# Designing a minibinder for a bacterial EthD domain-containing protein

The target is a bacterial EthD domain-containing protein.

Target sequence: MLKFMVVVYRRADLTPEQFRRHFEQVHGPLAKKLPGLRRYVQNYVGADSSRESPGWDAIVELYFDDRAAMEAAWESAEGAASDADLPEFADMARTTWSVVEEVGVLP

Starting binder sequence: SAEQERLAFAFRPHAKRFYRILEKAESPEEAELFIELGGKLFKGMMKEAESLGIAEDLTEIAREEAEEFLRSQ

In silico complex, binder last:
Amino acid sequence: MLKFMVVVYRRADLTPEQFRRHFEQVHGPLAKKLPGLRRYVQNYVGADSSRESPGWDAIVELYFDDRAAMEAAWESAEGAASDADLPEFADMARTTWSVVEEVGVLP
Amino acid sequence: SAEQERLAFAFRPHAKRFYRILEKAESPEEAELFIELGGKLFKGMMKEAESLGIAEDLTEIAREEAEEFLRSQ
């Protein structure tokens, strides 16, 4: 199982509500169609009165069987459609991603 | 700036992937779809590049990747 994470920053001209609505209701349906995708989770900044905003607006987790499955997903029609939608809600200069290595410290 | 550099850095892999996807098209209809989707992504990133003052940099990257693709044919 391979995990891929995206740290998403909202476009400066969108409110948090506009960002959330598009990401959840428009982008999510496109992204969930990626071939070989096993799990897809959108984590939004939650309410935390004790802290200022962390700067980023969402963290996305995507799971694939392996690197070949993930790369095929990016290069598919569904991958192209998902990528084409990114500028509708994401700051493309700040949004960043990586394959991650999970370490289960507490199993 | 850091934002300018990050946008340019992000753009090149997207441009490379566009040509890999286009190369895999199995019909004129599929190629047209991939061009439409790639165009939408590039337009969105170009709009951000214009606001950051680096539209010419992204245009040059797009040209370089197109030339590399044509050379590989």
């Amino acid at each position: 199982m391979l995990k891929f994470m995206v740290v998403v920053y909202r476009r400066a001209d969108l409110t948090p509500e506009q960002f959330r609505r598009h990401f959840e209701q428009v982008h999510g349906p496109l992204a969930k169609k990626l071939p070989g995708l096993r799990r897809y989770v959108q984590n939004y900044v939650g309410a935390d009165s004790s802290r200022e905003s962390p700067g980023w607006d969402a963290i996305v987790e995507l799971y694939f069987d392996d690197r070949a499955a993930m790369e095929a997903a990016w290069e598919s029609a569904e991958g192209a459609a998902s990528d084409a939608d990114l500028p509708e809600f994401a700051d493309m200069a700040r949004t960043t991603w990586s394959v991650v290595e999970e370490v289960g410290v507490l199993p | 700036s850091a934002e300018q550099e990050r946008l340019a850095f992000a753009f090149r892999p997207h441009a490379k992937r566009f040509y890999r996807i286009l190369e895999k098209a199995e019909s004129p209809e599929e190629a047209e779809l991939f061009i439409e989707l790639g165009g939408k992504l590039f337009k969105g990133m170009m709009k951000e590049a214009e606001s950051l003052g680096i539209a010419e940099d992204l245009t040059e990257i797009a040209r370089e990747e197109a030339e590399e693709f044509l050379r590989s044919q």

Every structure and binding effect described here is a computational prediction, not a measurement.

## Helix 3 and the face formed by helices 1 and 2

The first variant carries S72A in the binder's third helix and ranks about the same as the starting design. Neither serine nor alanine keeps any contact with the target here, which probably explains why losing the hydroxyl makes so little difference. The starting sequence remains the working design.

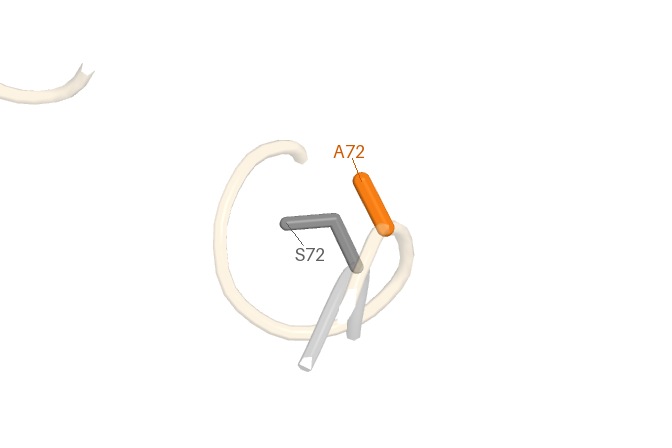
S72A, with no target residue near enough to draw; close-ups show the old side chain in gray, the new one in orange and target residues in blue. Each close-up shows one of several predicted models, with close polar atoms joined by dashes; the text goes by what most predictions agree on, which may be fewer bonds.

Combining L7G, R17E and L41V gives a variant that ranks far worse. In the working design, L7 rests against target M92 and A93, R17 lies against target W74 and forms a salt bridge with D83, and L41 meets target D83 and P87. The variant has no reliable bound arrangement. Lost hydrophobic bulk and an acid facing D83 are both plausible causes, but their effects cannot be separated.

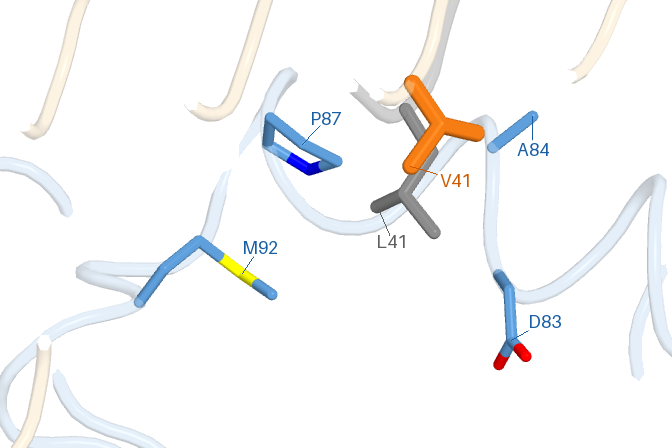
L41V overlaid on the working design's pose, with target D83, A84, P87 and M92.

K40V, in helix 2, is predicted to destabilize the complex severely. The lysine lies along target A84 and E88, and with valine the binder can no longer be placed with confidence. A short, branched side chain may lack the reach for this spot, and it also removes a positive charge beside an acidic target residue.

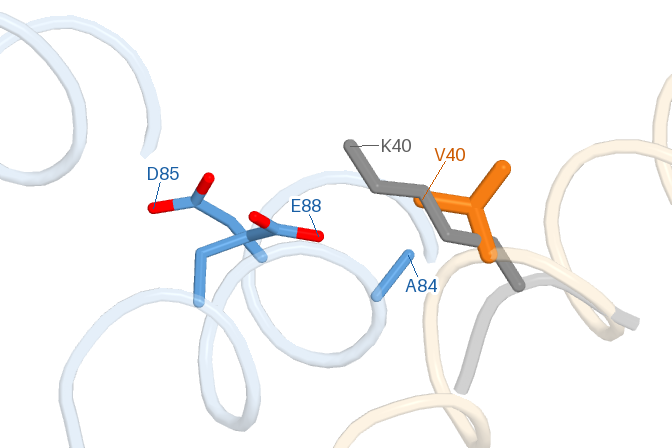
K40V overlaid on the working design's pose, with target A84, D85 and E88.

With E48K, the design ranks far worse. Binder E48 sits against target M92 and hydrogen-bonds to the backbone of M92 and A93, although it also lies near the like charge of target D91. Lysine would remove that repulsion, yet no dependable pose emerges. Matching the neighboring charge is evidently not enough here.

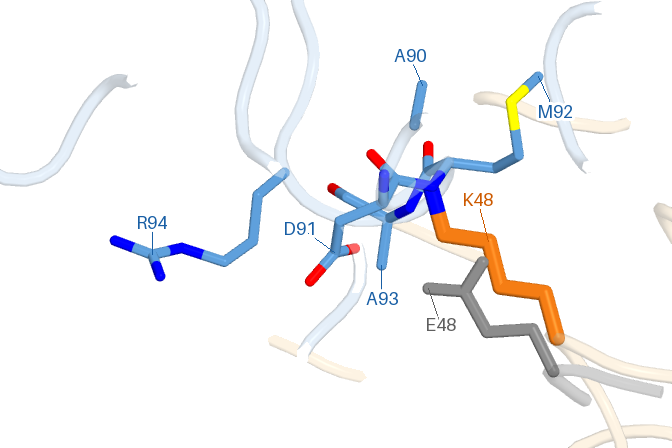
E48K overlaid on the working design's pose, with target A90 through R94.

E48D also ranks far worse. Aspartate keeps the charge of glutamate but is one carbon shorter, so it may hold an acid near target D91 without reaching the backbone of M92 and A93. This remains an inference, because the variant's position on the target is uncertain.

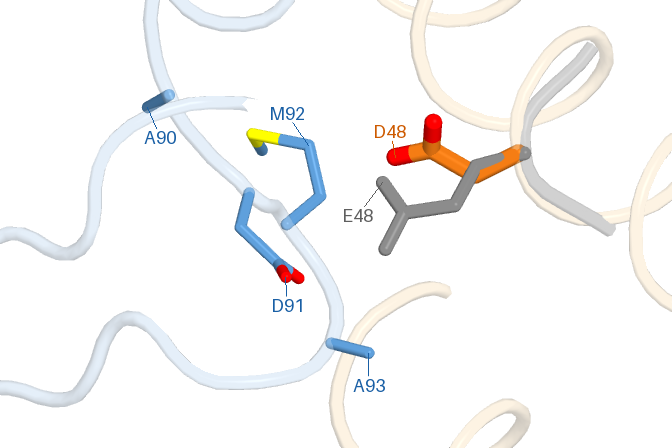
E48D overlaid on the working design's pose, with target A90 through A93.

Adding a methyl group to helix 2 through G44A is predicted to destabilize the complex greatly. The glycine only grazes target P87, whereas alanine presses against it. Elsewhere, binder A10 and H14 gain contact with target W97 and H14 hydrogen-bonds to target D83, while binder K40 leaves target A84. These mostly added contacts do not explain the result, though the methyl may push the helix out of its preferred position.

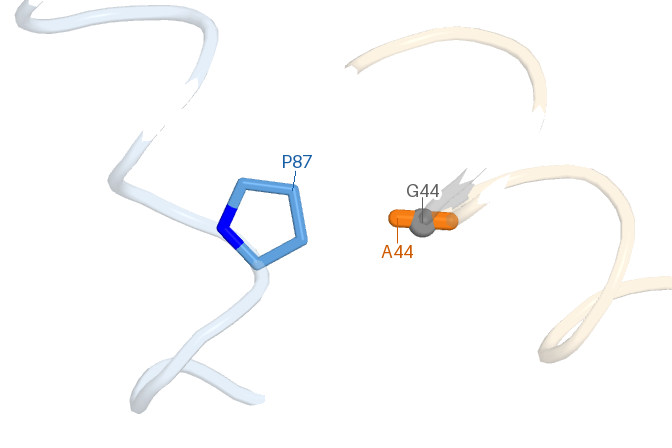
G44A beside target P87.

## The edges at target E75 and the D91–T95 loop

The K24H variant ranks far below the working design. Binder K24 forms a salt bridge with target E75, and the histidine version has no well-defined pose. Histidine is shorter than lysine and mostly uncharged at neutral pH, so it probably cannot maintain the pairing.

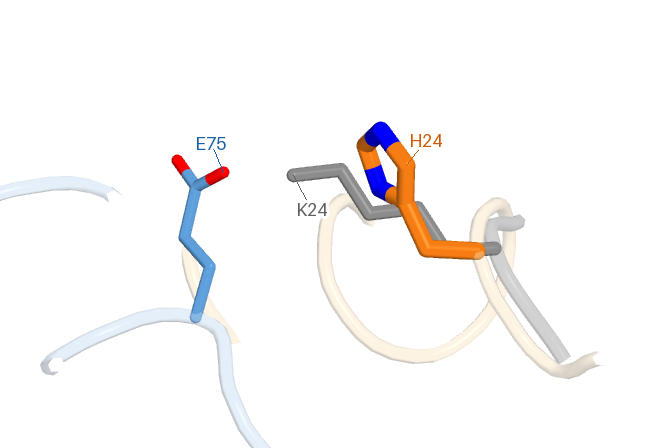
K24H overlaid on the working design's pose, with target E75.

E48S leaves the ranking essentially unchanged and is not carried forward. Serine only brushes target M92 and A93, giving up the backbone hydrogen bonds but also the repulsion from D91. Binder L7 and M45 lose their packing against target M92, while binder E3 gains a salt bridge to target R94 and binder A10 meets target W97. The gains and losses may cancel. Glutamate is therefore replaceable at position 48, although the choice of replacement matters.

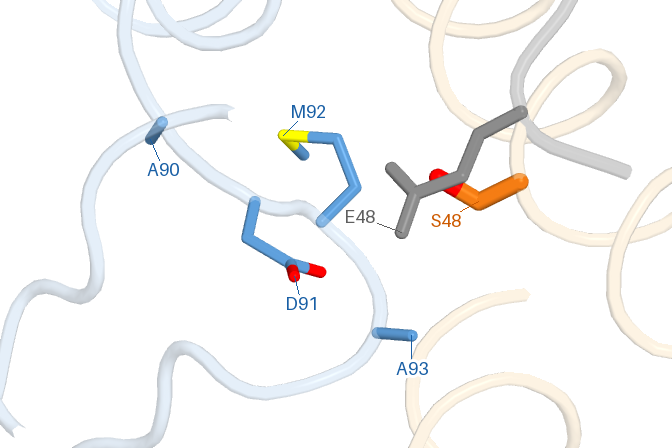
E48S with target A90, D91, M92 and A93.

Together, L7A, K24M and K40R rank far worse. The original residues supply packing on target M92 and A93, a salt bridge to target E75, and contact with target A84 and E88, respectively. No trustworthy pose shows what replaces them. Shrinking the leucine and neutralizing position 24 could each be costly, and this variant cannot tell us whether arginine alone would suit position 40.

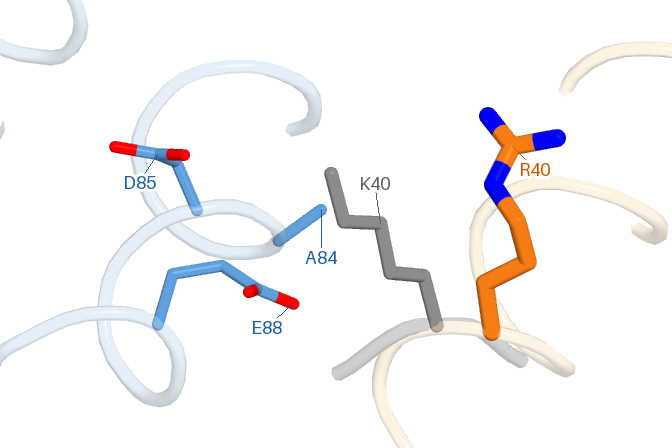
K40R overlaid on the working design's pose, with target A84, D85 and E88.

## The center, around target A80–L86

H14F, in helix 1, ranks better and becomes part of the working design. The histidine makes only glancing contact with target D83, M92 and W97, while phenylalanine packs against all three. Its larger, nonpolar ring probably fills the space more fully and suits the methionine and tryptophan beside it. As the only edit in the variant, it can take the credit.

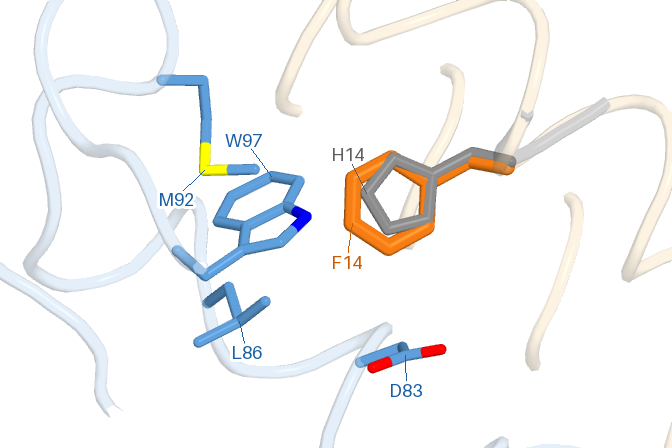
H14F among target D83, L86, M92 and W97.

On this new background, L37D is predicted to destabilize the complex sharply. Binder L37 covers a patch formed by target A80, A81 and A84, and the aspartate variant finds no convincing placement. Alanine side chains offer a carboxylate neither a countercharge nor a hydrogen bond, so burying one against them is likely to be unfavorable.

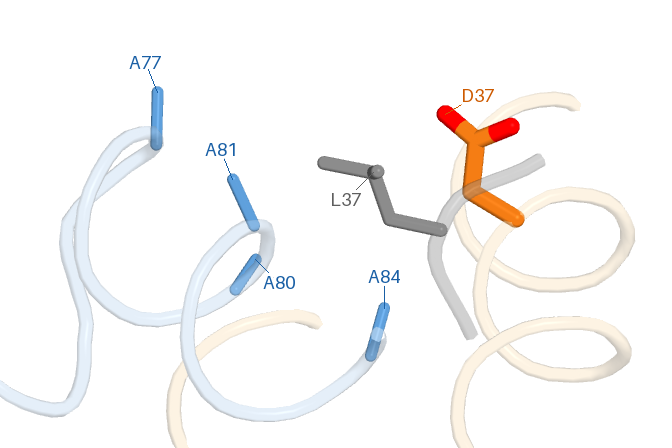
L37D overlaid on the working design's pose, with target A77, A80, A81 and A84.

## Target M92–W97 and the helix at E75

A variant with R6H, I21T and I54V ranks far worse. Before the edits, binder R6 hydrogen-bonds to the backbone of target A93 near the like charge of R94, binder I21 leans on target E75, and binder I54 has no lasting target contact. The bound arrangement afterward is unresolved. The cause could lie at either interface position or in how helix 3 supports the fold, and no single edit can be blamed.

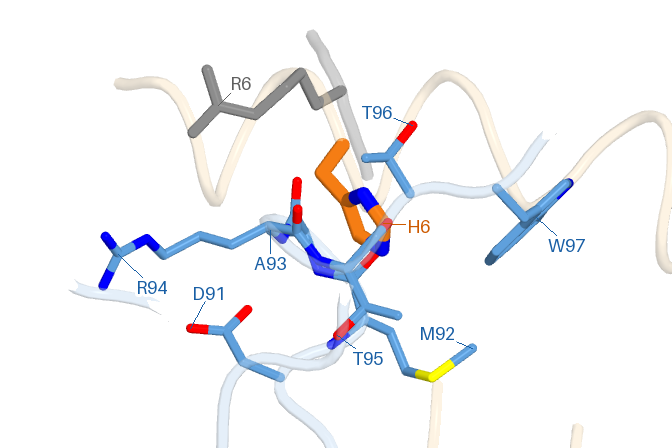
R6H overlaid on the working design's pose, with target D91 through W97.

Introducing L7F, M45W and E48R at once is predicted to destabilize the complex by a large margin. All three original residues touch target M92. F7 keeps that contact but loses A93, and W45 adds packing on target P87 and a hydrogen bond to the backbone of D83. R48 leaves the loop altogether, forming a salt bridge with target D13 while lying against the like charge of target R11. Binder L37 and K40 both lose target A84, which suggests that the added bulk displaces helix 2.

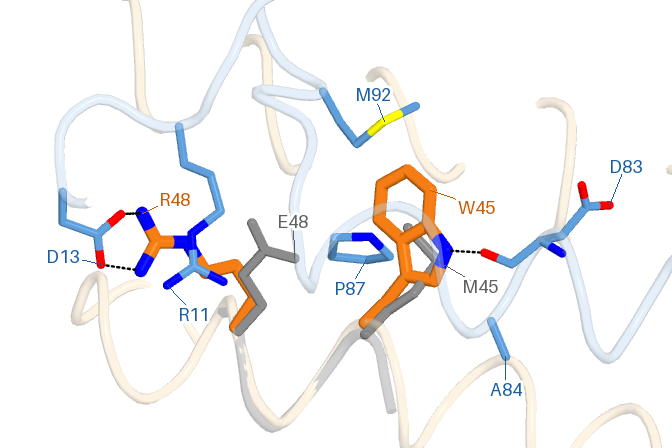
E48R and M45W, with the old binder laid onto the new pose and target R11, D13, D83, A84, P87 and M92 drawn.

The combination of R6H, A10T and P13V ranks better, and all three edits join H14F in the working design. H6 trades the arginine's hydrogen bond to target A93 for one to the backbone of T95, nestles against A93, R94, T96 and W97, and removes the like-charge pairing with R94. T10 packs against target W97, which alanine only skimmed, and V13 reaches the same ring from a position that had no steady contact. Binder F9 also joins W97 as F14 lets go of it, and binder I21 gains target A80.

Broader coverage of the tryptophan and relief of repulsion are likely contributors, and replacing a proline may make helix 1 more regular. None of the edits is tested alone. R6H also appears in the much poorer variant with I21T and I54V, so the accompanying edits clearly matter.

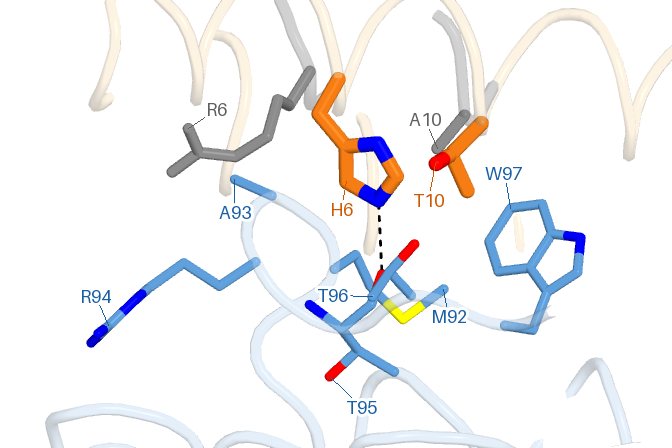
R6H and A10T along target M92 through W97.

I21R makes no appreciable difference to the ranking, so isoleucine stays. Arginine preserves the packing on target E75 and A80, and adds a hydrogen bond to the backbone of W74 and a salt bridge with D83. Binder F34 also gains target S76 and A80. The extra contacts bring no predicted benefit, perhaps because binder R17 already pairs with D83 and a second charged group is costly to draw out of water.

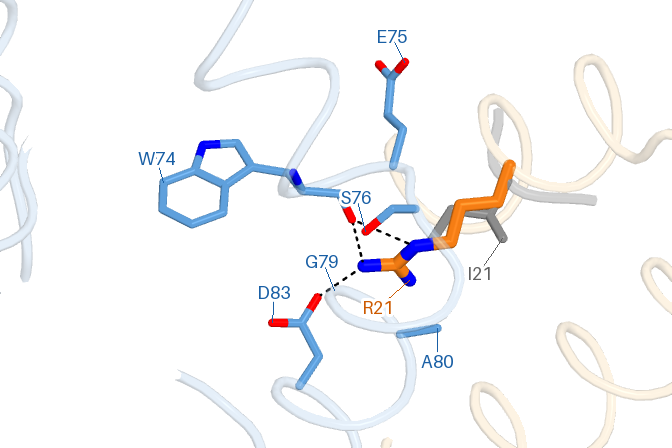
I21R with target W74, E75, S76, G79, A80 and D83.

With E3W, T10L and G44V, the design ranks far worse. In the working design, E3 forms a salt bridge with target R94, T10 sits on target W97 and G44 lies just within reach of target P87. The variant cannot be positioned reliably. Tryptophan cannot keep the salt bridge, and leucine may crowd W97. The earlier G44A result also makes valine at position 44 a reasonable suspect.

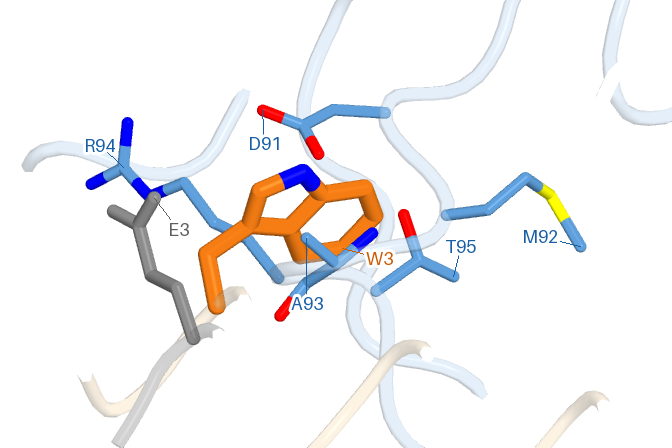
E3W overlaid on the working design's pose, with target D91 through T95.

## Helix 2, from target A80 to M92

L7M, L37V and K40I jointly rank far below the working design. M7 retains target A93 but loses M92, V37 holds only A80 of the target's alanine patch, and I40 keeps target A84 but loses E88. Binder L41 picks up A84, while binder F9 comes away from target W97. Thinner packing at several sites probably accounts for the drop, which suggests that shape and reach matter even among hydrophobic side chains.

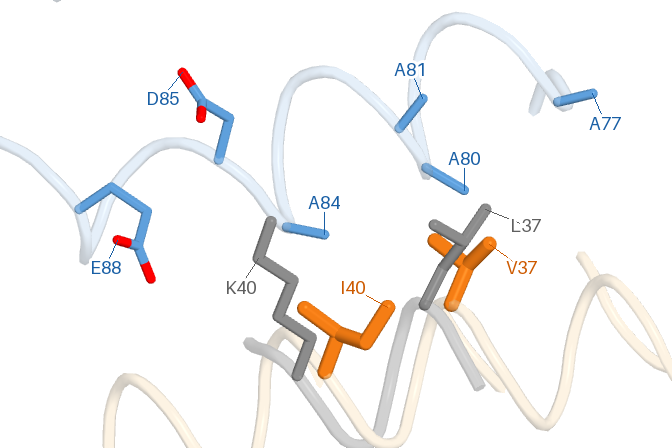
L37V and K40I with target A77, A80, A81, A84, D85 and E88.

The M45L variant ranks level with the working design and is not adopted. Leucine meets target M92 as methionine does, although binder F14 loses contact with target L86 and binder E48 no longer packs against target D91. A nonpolar side chain of similar size appears sufficient here.

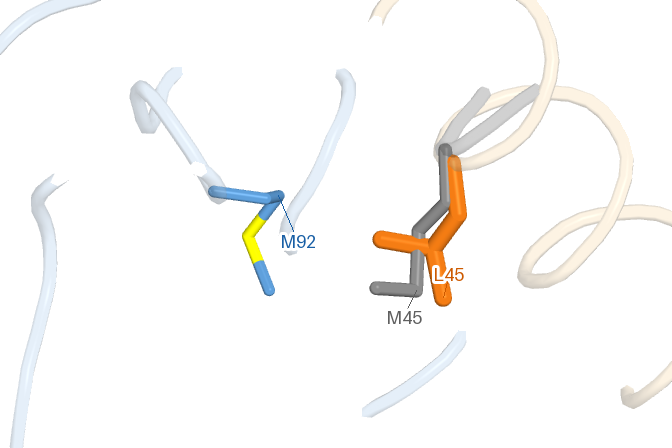
M45L beside target M92.

At the same position, M45W is predicted to destabilize the complex strongly. Tryptophan still touches target M92, but helix 1 loses contacts: binder H6 with target R94, binder L7 with target A93, and binder F9 with target W97. Binder K47 also comes near the like charge of target R11. Since leucine is tolerated, the likely problem is size, with the large ring prying the binder away from the target's loop and strand.

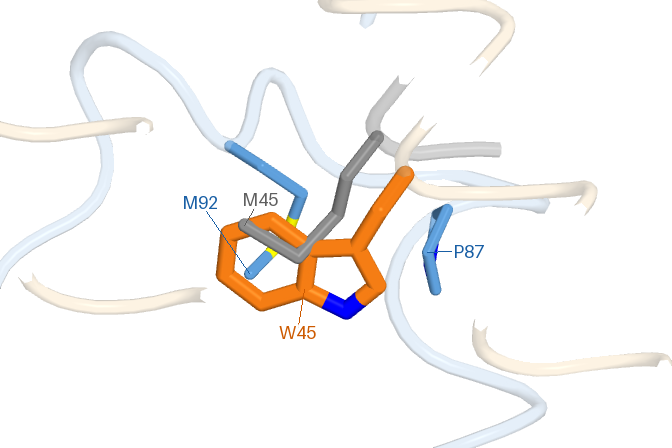
M45W with target P87 and M92.

## The interface as a whole

The best design overall carries R6H, A10T, P13V and H14F, all in helix 1. It ranks far better than the starting design, and its interface is predicted with confidence.

Final binder sequence: SAEQEHLAFTFRVFAKRFYRILEKAESPEEAELFIELGGKLFKGMMKEAESLGIAEDLTEIAREEAEEFLRSQ

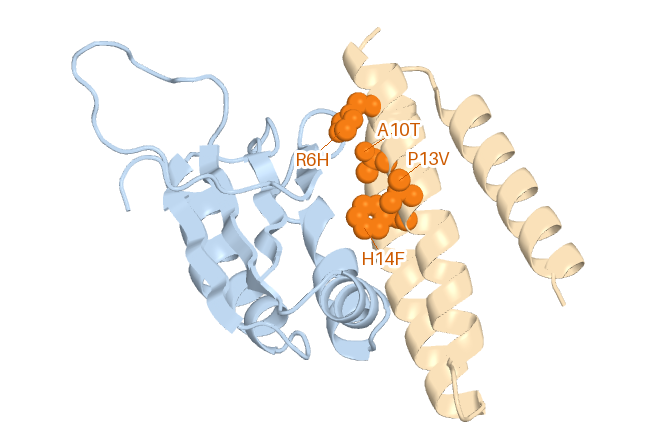
The whole final complex, with the target in pale blue, the binder in pale orange and side chains that differ from the start as orange spheres.

On binder helix 1, the predictions favor a nonpolar aromatic ring at position 14, against target D83, L86 and M92. They also favor H6, T10 and V13 as a set, which joins F9 in covering target W97 and supplies a hydrogen bond to the T95 backbone. Binder L7 and I21 extend the packing, with arginine an equal alternative at 21. Complementary charges surround these contacts: binder E3 pairs with target R94, binder R17 with target D83, and binder R20 and K24 with target E75.

On helix 2, the predictions favor leucine at 37 over the target's alanine patch, lysine at 40 along target A84 and E88, and glycine at 44 beside target P87, with binder F34 and L41 adding nonpolar contact. Position 45 suits a medium-sized hydrophobic residue such as methionine or leucine, and position 48 accepts glutamate or serine.

The single edits argue against histidine at 24, an acid at 37, valine at 40, even a methyl at 44, tryptophan at 45, and lysine or aspartate at 48. Shrinking L7 or L41, reversing the charge of R17 and replacing E3 with tryptophan are also suspect, though that evidence comes only from combined edits. Overall, the predictions favor fuller packing along helix 1 that leaves the close fit of helix 2 undisturbed.